# Editing a minibinder against an RNA ligase domain-containing protein

The target is an RNA ligase domain-containing protein.

Target sequence: MEFKAWPKTPRLSNERYWVTEKIDGTNACIVIQDGEFACQSRNKFITPEDDNYGFARWAYAHKDELLKLGEGYHYGEWWGNGIQRGYDKAGKHFSLFDVVRWNPDNPNRPDCVSVVPLLGNFSPVDLDEVLQDLSTNGSKAAPGFMRVEGVVVFSQLTRQRYKVILDK

Starting binder: EKKIIKFYNKKGKLVGTVIIEKISEDSWNLHFEGRRVELDGIDDLEEVEELARFFFYALYYKLLQ

Backbone model:
Amino acid sequence: MEFKAWPKTPRLSNERYWVTEKIDGTNACIVIQDGEFACQSRNKFITPEDDNYGFARWAYAHKDELLKLGEGYHYGEWWGNGIQRGYDKAGKHFSLFDVVRWNPDNPNRPDCVSVVPLLGNFSPVDLDEVLQDLSTNGSKAAPGFMRVEGVVVFSQLTRQRYKVILDK
Amino acid sequence: EKKIIKFYNKKGKLVGTVIIEKISEDSWNLHFEGRRVELDGIDDLEEVEELARFFFYALYYKLLQ
């Protein structure tokens, strides 16, 4: 018995993806709200005394610079030395997820943070080539590091994010 | 618990599979050959199956020719 995938539709041909490199570290957040400054890991608030890979200690040490982010919850990846793949880094880095807000031309992005690499805007059928390029040429976040994790895909049609991981 | 969806090209040849793995009530893994799509915030298996077919189309379009 042949099973056939659902047919192509006009809706799929209208889909666009914003694609970023997925960095393998730990989720982190800088919270600036009502004159207060705080840090989060994935599941809780953290402090320099109850930290996660030194993120809170780093964030409080850079507080004056990080306040340039303004009001809000600023999610990103805390990554580098000693965190998951490590990327052959000597230190640790915070890279923001919101690549539209914190694009390279934004003068308010603090010097102590980066943004996850934006790979481009693609149709769905181009996604395989994007992943192959990343696998062949290595990490954009850490040039020379070849064990890339994958990408995060933001669907302009569904407004959802999907993690696409390169399995070994 | 896992569910398998098979994909065939226009000539009826099997060209791939996806394994749908339930992680929790609203979290899933879609396993393709060499790739994994992680889904969160979805508690409807029919929606997960639609995404599985969609991502097979996106990732393996040339095999479906």

All structures and binding effects described here are predicted by computer, and none has been measured in a laboratory.

## Round 1: V37->W

What happens when V37, on the binder's fourth strand, becomes tryptophan?

The variant is predicted to bind far worse than the starting design, which remains the reference, meaning the best design so far. V37 rests against target V164, whereas the tryptophan variant has no reliable placement on the target. The large ring probably does not fit.

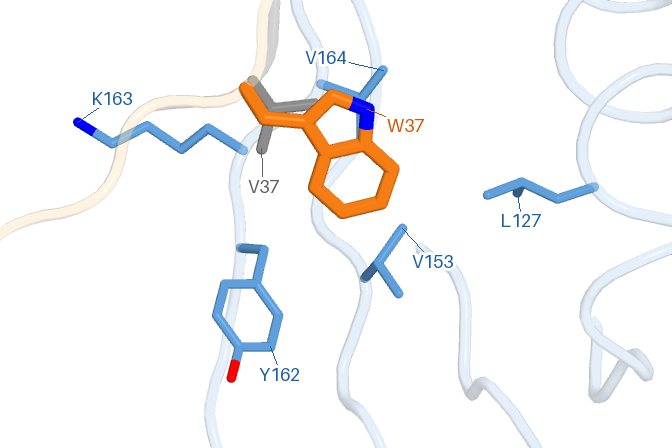
V37->W near target Y162, K163 and V164, with the old side chain gray, the new one orange and target residues blue. These views use one predicted model apiece and draw its polar contacts as dashes; the description keeps to bonds found in a majority of the models.

## Round 2: Y57->W

How does tryptophan fare in place of Y57, on the binder's first helix?

It is expected to hurt badly. Y57 lies against target L12 and V125, and after the edit the binding arrangement becomes uncertain. Being aromatic is apparently not enough here, perhaps because ring shape matters.

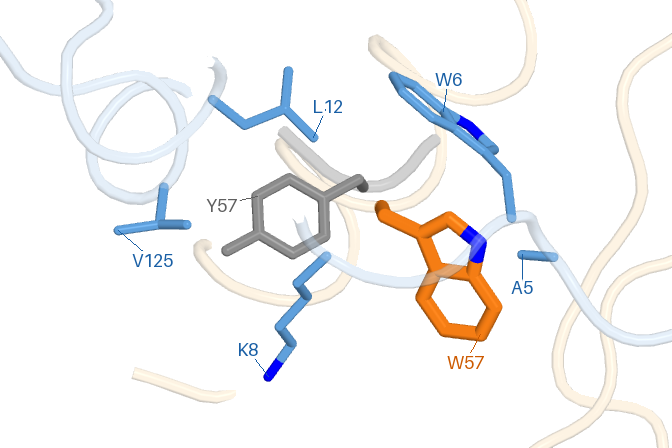
Y57->W, overlaid on the reference pose, near target L12 and V125.

## Round 3: R36->A

What does trimming binder R36 to alanine do?

The edit is predicted to weaken binding. This fourth-strand arginine forms a backbone hydrogen bond with target I165, leans against that residue and makes a salt bridge with target D167. With alanine, no dependable complex emerges. Since alanine can still form backbone bonds, the lost side chain is the likely cause.

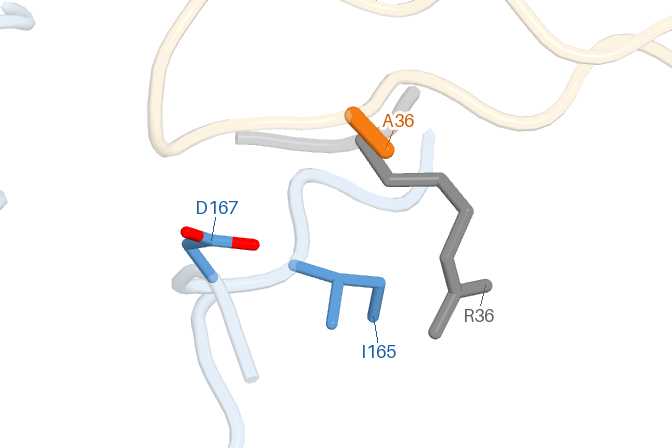
R36->A beside target I165 and D167.

## Round 4: V37->L

How does leucine compare with valine at binder position 37?

Leucine is far inferior by the score. Valine's contact with target V164 gives way to an uncertain docking. Together with the tryptophan result, this suggests a tight space suited to valine, whose compact, beta-branched shape also favors strands.

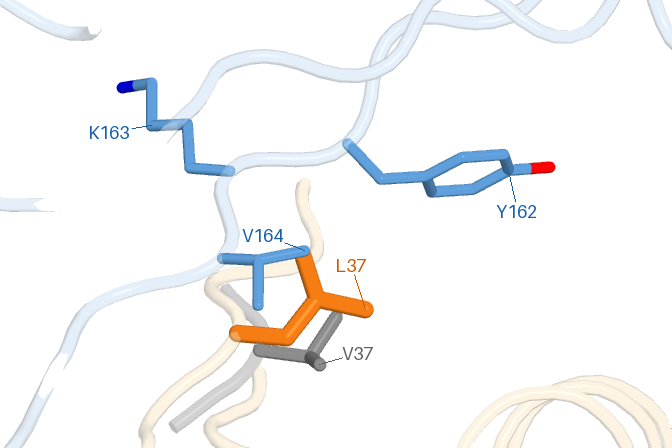
V37->L, overlaid on the reference pose, near target Y162, K163 and V164.

## Round 5: N9->S

Does it matter if N9, in a binder loop, becomes serine?

The edit is predicted to be harmless, but it brings no gain and is not kept. Neither residue holds a lasting contact with the target, which fits the unchanged outcome.

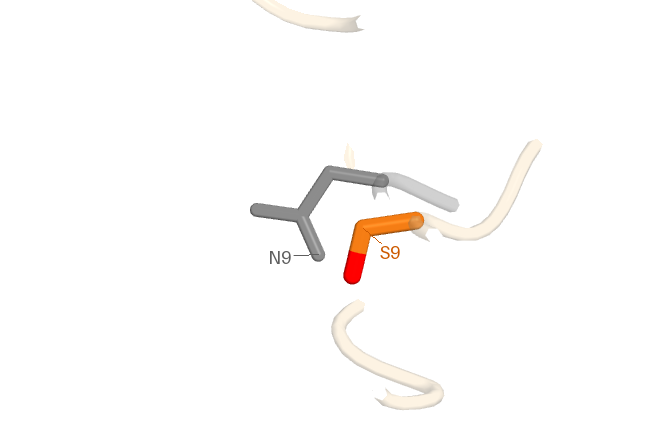
N9->S, with no target residue close enough to draw.

## Round 6: R35->M

What if methionine replaces R35 on the binder's fourth strand?

Predicted binding stays about the same, so the reference stands. R35 forms a salt bridge with target D128 and touches target L131. Methionine gives up the bridge, keeps L131, reaches target L166 and makes a backbone hydrogen bond to target D167. The new contacts may offset the lost charge pair.

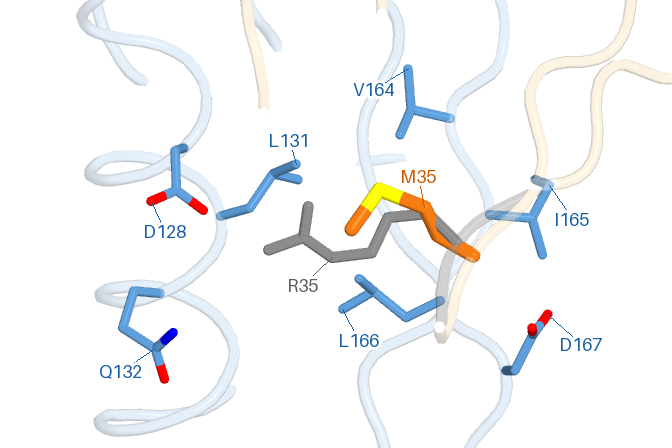
R35->M near target D128, L131, L166 and D167.

## Round 7: F54->Y

What comes of adding a hydroxyl to F54, on the binder's first helix?

The variant is about level by the score and is not carried forward. F54 sits against target L12, Y17 and P124. Tyrosine keeps L12 and Y17, loses P124, and hydrogen-bonds to target E15 and Y17. Binder Y57 also loses contact with target V125, so gains and losses plausibly cancel.

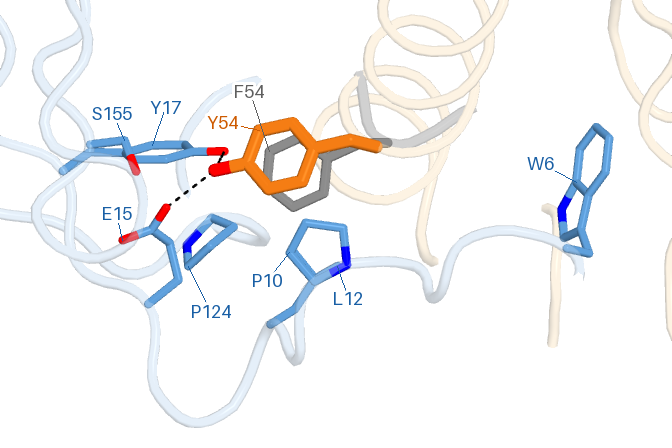
F54->Y near target L12, E15, Y17 and P124.

## Round 8: R35->E

What is the effect of reversing the charge at binder position 35?

Glutamate is predicted to be very harmful. Arginine pairs with target D128, but the glutamate variant finds no convincing placement. Methionine loses the same salt bridge without penalty, so the likelier problem is a negative charge near the target's acidic D128 and D167 and its nonpolar L131.

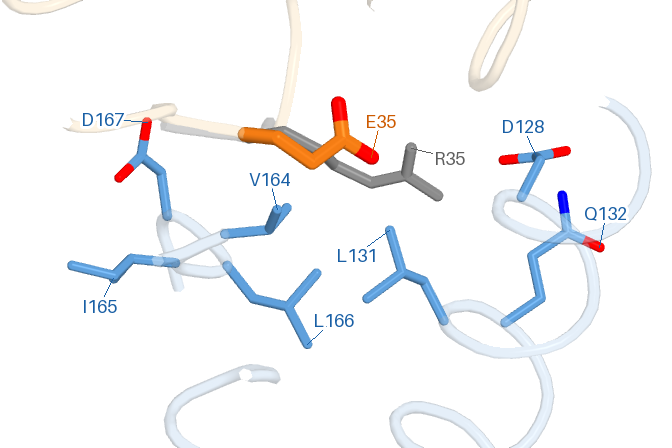
R35->E near target D128, L131 and D167.

## Round 9: L59->D

How does the binder respond to aspartate at L59, in its first helix?

It is predicted to bind far worse. L59 makes a hydrophobic contact with target L127, and with aspartate the complex cannot be modelled with confidence. Burying a charge against leucine is probably costly, and aspartate may also unsettle the helix.

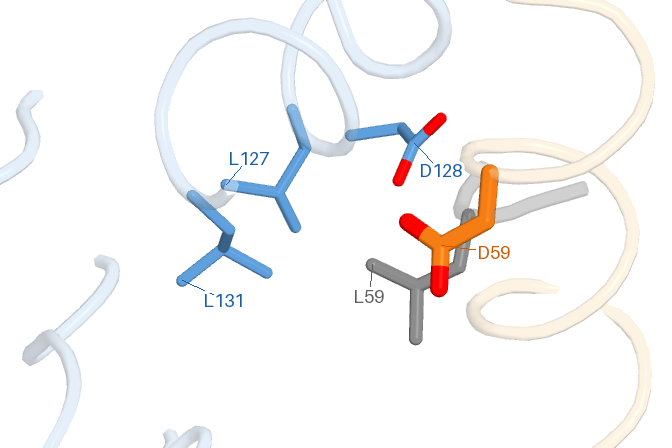
L59->D, overlaid on the reference pose, near target L127, D128 and L131.

## Round 10: G34->V

What follows when binder G34, in the loop before the fourth strand, becomes valine?

The edit is predicted to weaken binding sharply. G34 shares a backbone hydrogen bond with target D167, while the valine variant's position is unresolved. Glycine allows backbone angles that valine resists, and this loop may need them.

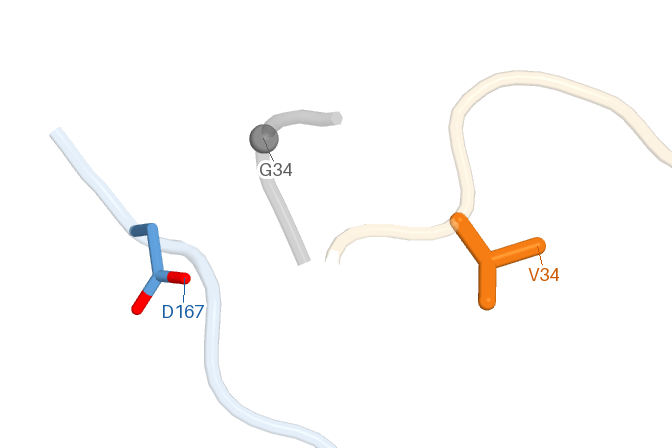
G34->V, overlaid on the reference pose, beside target D167.

## Round 11: E38->Y

What about tyrosine in place of E38, on the binder's fourth strand?

It is expected to hurt. E38 pairs its backbone with target K163 and lies against K163 and target I165. With tyrosine, the docking is in doubt. Glutamate may suit the neighboring positive lysine better than a bulky neutral ring does.

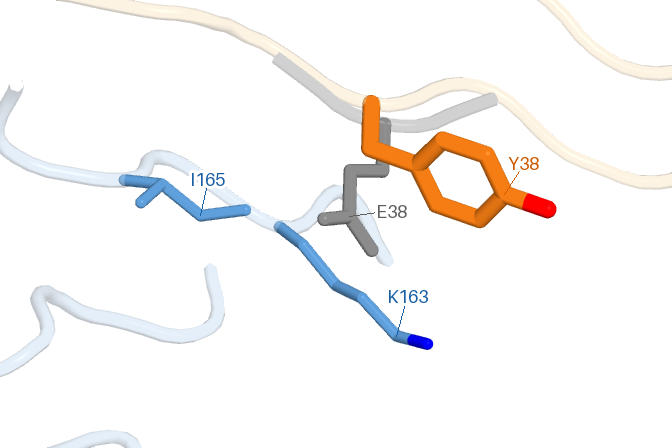
E38->Y beside target K163 and I165.

## Round 12: R35->Y

How does tyrosine fare at binder position 35?

It is predicted to strengthen binding greatly, and this variant becomes the reference. The salt bridge with target D128 is replaced by hydrogen bonds to target D128 and Q132. The ring keeps the contact with target L131 and adds target V164 and L166. Elsewhere, binder F55 gains a contact with target L127.

Tyrosine seems to satisfy both sides of a mixed site, with a ring for the nonpolar surface and a hydroxyl for the polar rim. Methionine's side chain offers mainly the nonpolar part, and glutamate appears to suit neither.

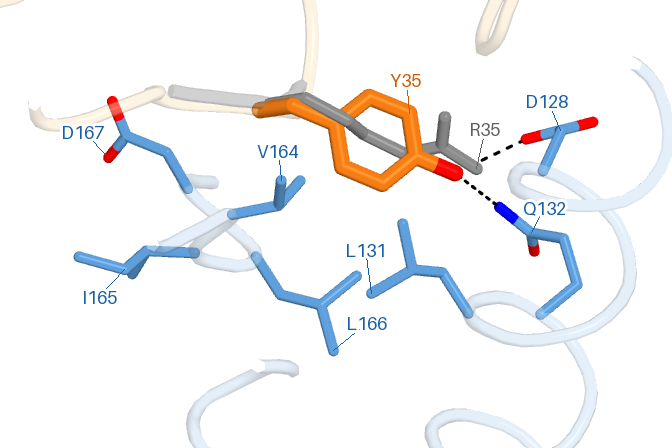
R35->Y among target D128, L131, Q132, V164 and L166.

## Round 13: K10->R

With Y35 in place, what does swapping binder K10 for arginine do?

The variant is inferior to the new reference by the score and is dropped. Neither residue at this loop position touches the target consistently, so the contacts do not explain the loss.

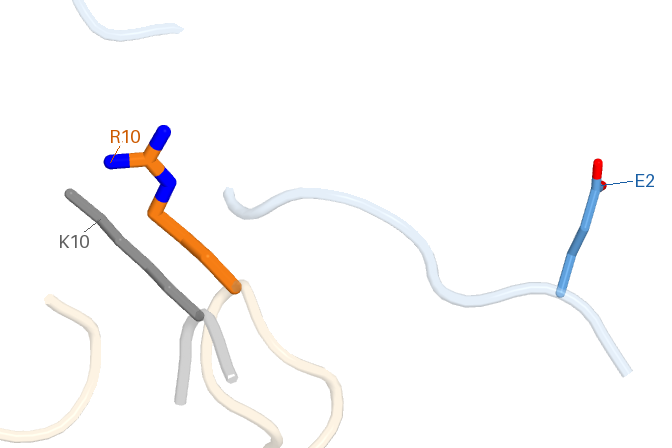
K10->R with target E2.

## Round 14: F54->Q

What if binder F54 becomes glutamine?

The edit is predicted to be helpful and joins Y35 in the reference. Phenylalanine lies against target L12, Y17 and P124, whereas glutamine only grazes target P10. The contacts do not account for the gain. Along with the neutral tyrosine result, it suggests that phenylalanine is not essential at this helix position.

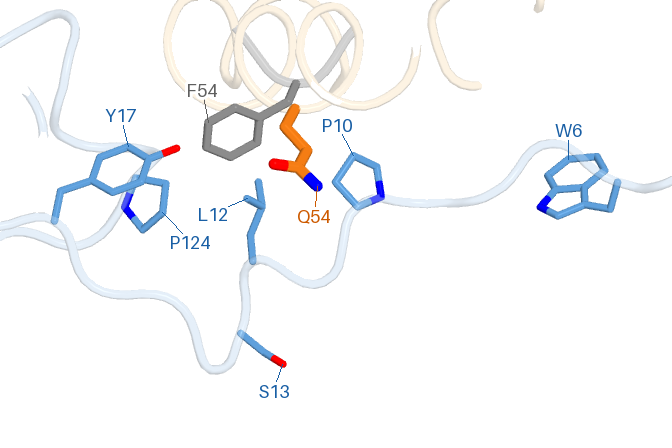
F54->Q near target P10, L12, Y17 and P124.

## Round 15: L39->R

How does arginine compare with L39 on the binder's fourth strand?

The arginine variant is predicted to bind worse, so leucine stays. L39 rests against target Y162. Arginine retains that contact, touches and hydrogen-bonds to target Q160, and bonds to the backbone of target R161. These additions may not repay the cost of drawing a charged group partly out of water.

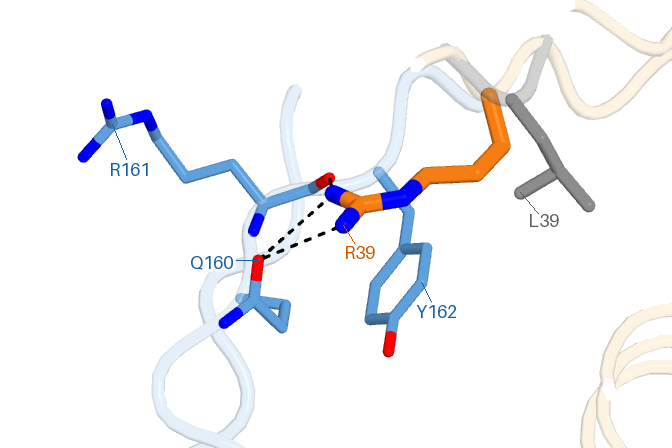
L39->R near target Q160, R161 and Y162.

## Round 16: T17->Y

What does tyrosine do in place of T17, on the binder's second strand?

It is expected to make little difference, and the reference is unchanged. Neither threonine nor the larger tyrosine maintains a contact with the target.

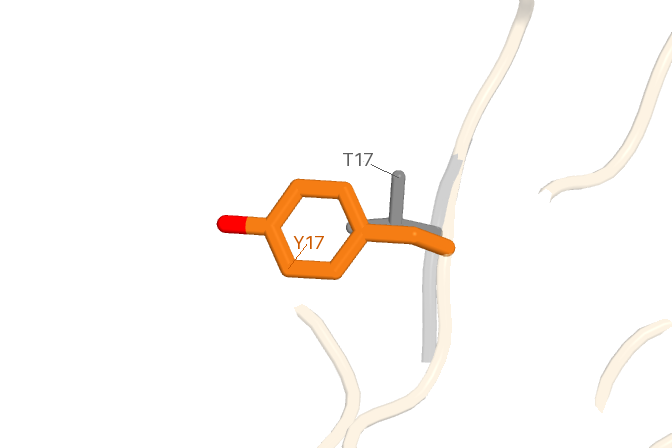
T17->Y, with no target residue close enough to draw.

## The resulting design: R35->Y + F54->Q

The best design overall carries R35->Y + F54->Q and is predicted to bind far better than the start, with a confidently modelled interface.

Final binder: EKKIIKFYNKKGKLVGTVIIEKISEDSWNLHFEGYRVELDGIDDLEEVEELARQFFYALYYKLLQ

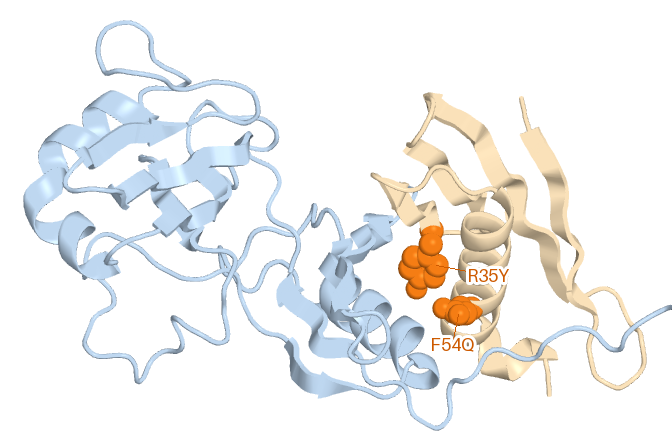
The whole final complex, with the target pale blue, the binder pale orange and the side chains of R35->Y + F54->Q as orange spheres.

## What does this target want from a binder?

The predictions favor a binder strand running alongside a target strand, with binder G34, R36 and E38 bonded backbone to backbone with target D167, I165 and K163. They prefer glycine to valine at 34, arginine to alanine at 36, and glutamate to tyrosine at 38. Compact V37 suits target V164, and nonpolar L39 suits target Y162. Binder D40 also forms a salt bridge with target K163 in the final model, though no edit tests it.

The largest predicted gain comes from tyrosine at binder position 35, which covers target L131, V164 and L166 while hydrogen-bonding to target D128 and Q132.

The binder's helix supplies a mostly hydrophobic face, with Y57 on target L12 and L59 on target L127. Binder L51, F55, A58 and Y61, all untested, extend that face over target Y162, V164, P124 and V125. At binder position 54, glutamine is favored despite making little contact.

The predictions argue against extra bulk at binder positions 34, 37 and 57, negative charge at 35 and 59, and arginine at 39 or, for unclear reasons, at 10. As positions 39 and 54 show, added hydrogen bonds alone do not ensure better predicted binding.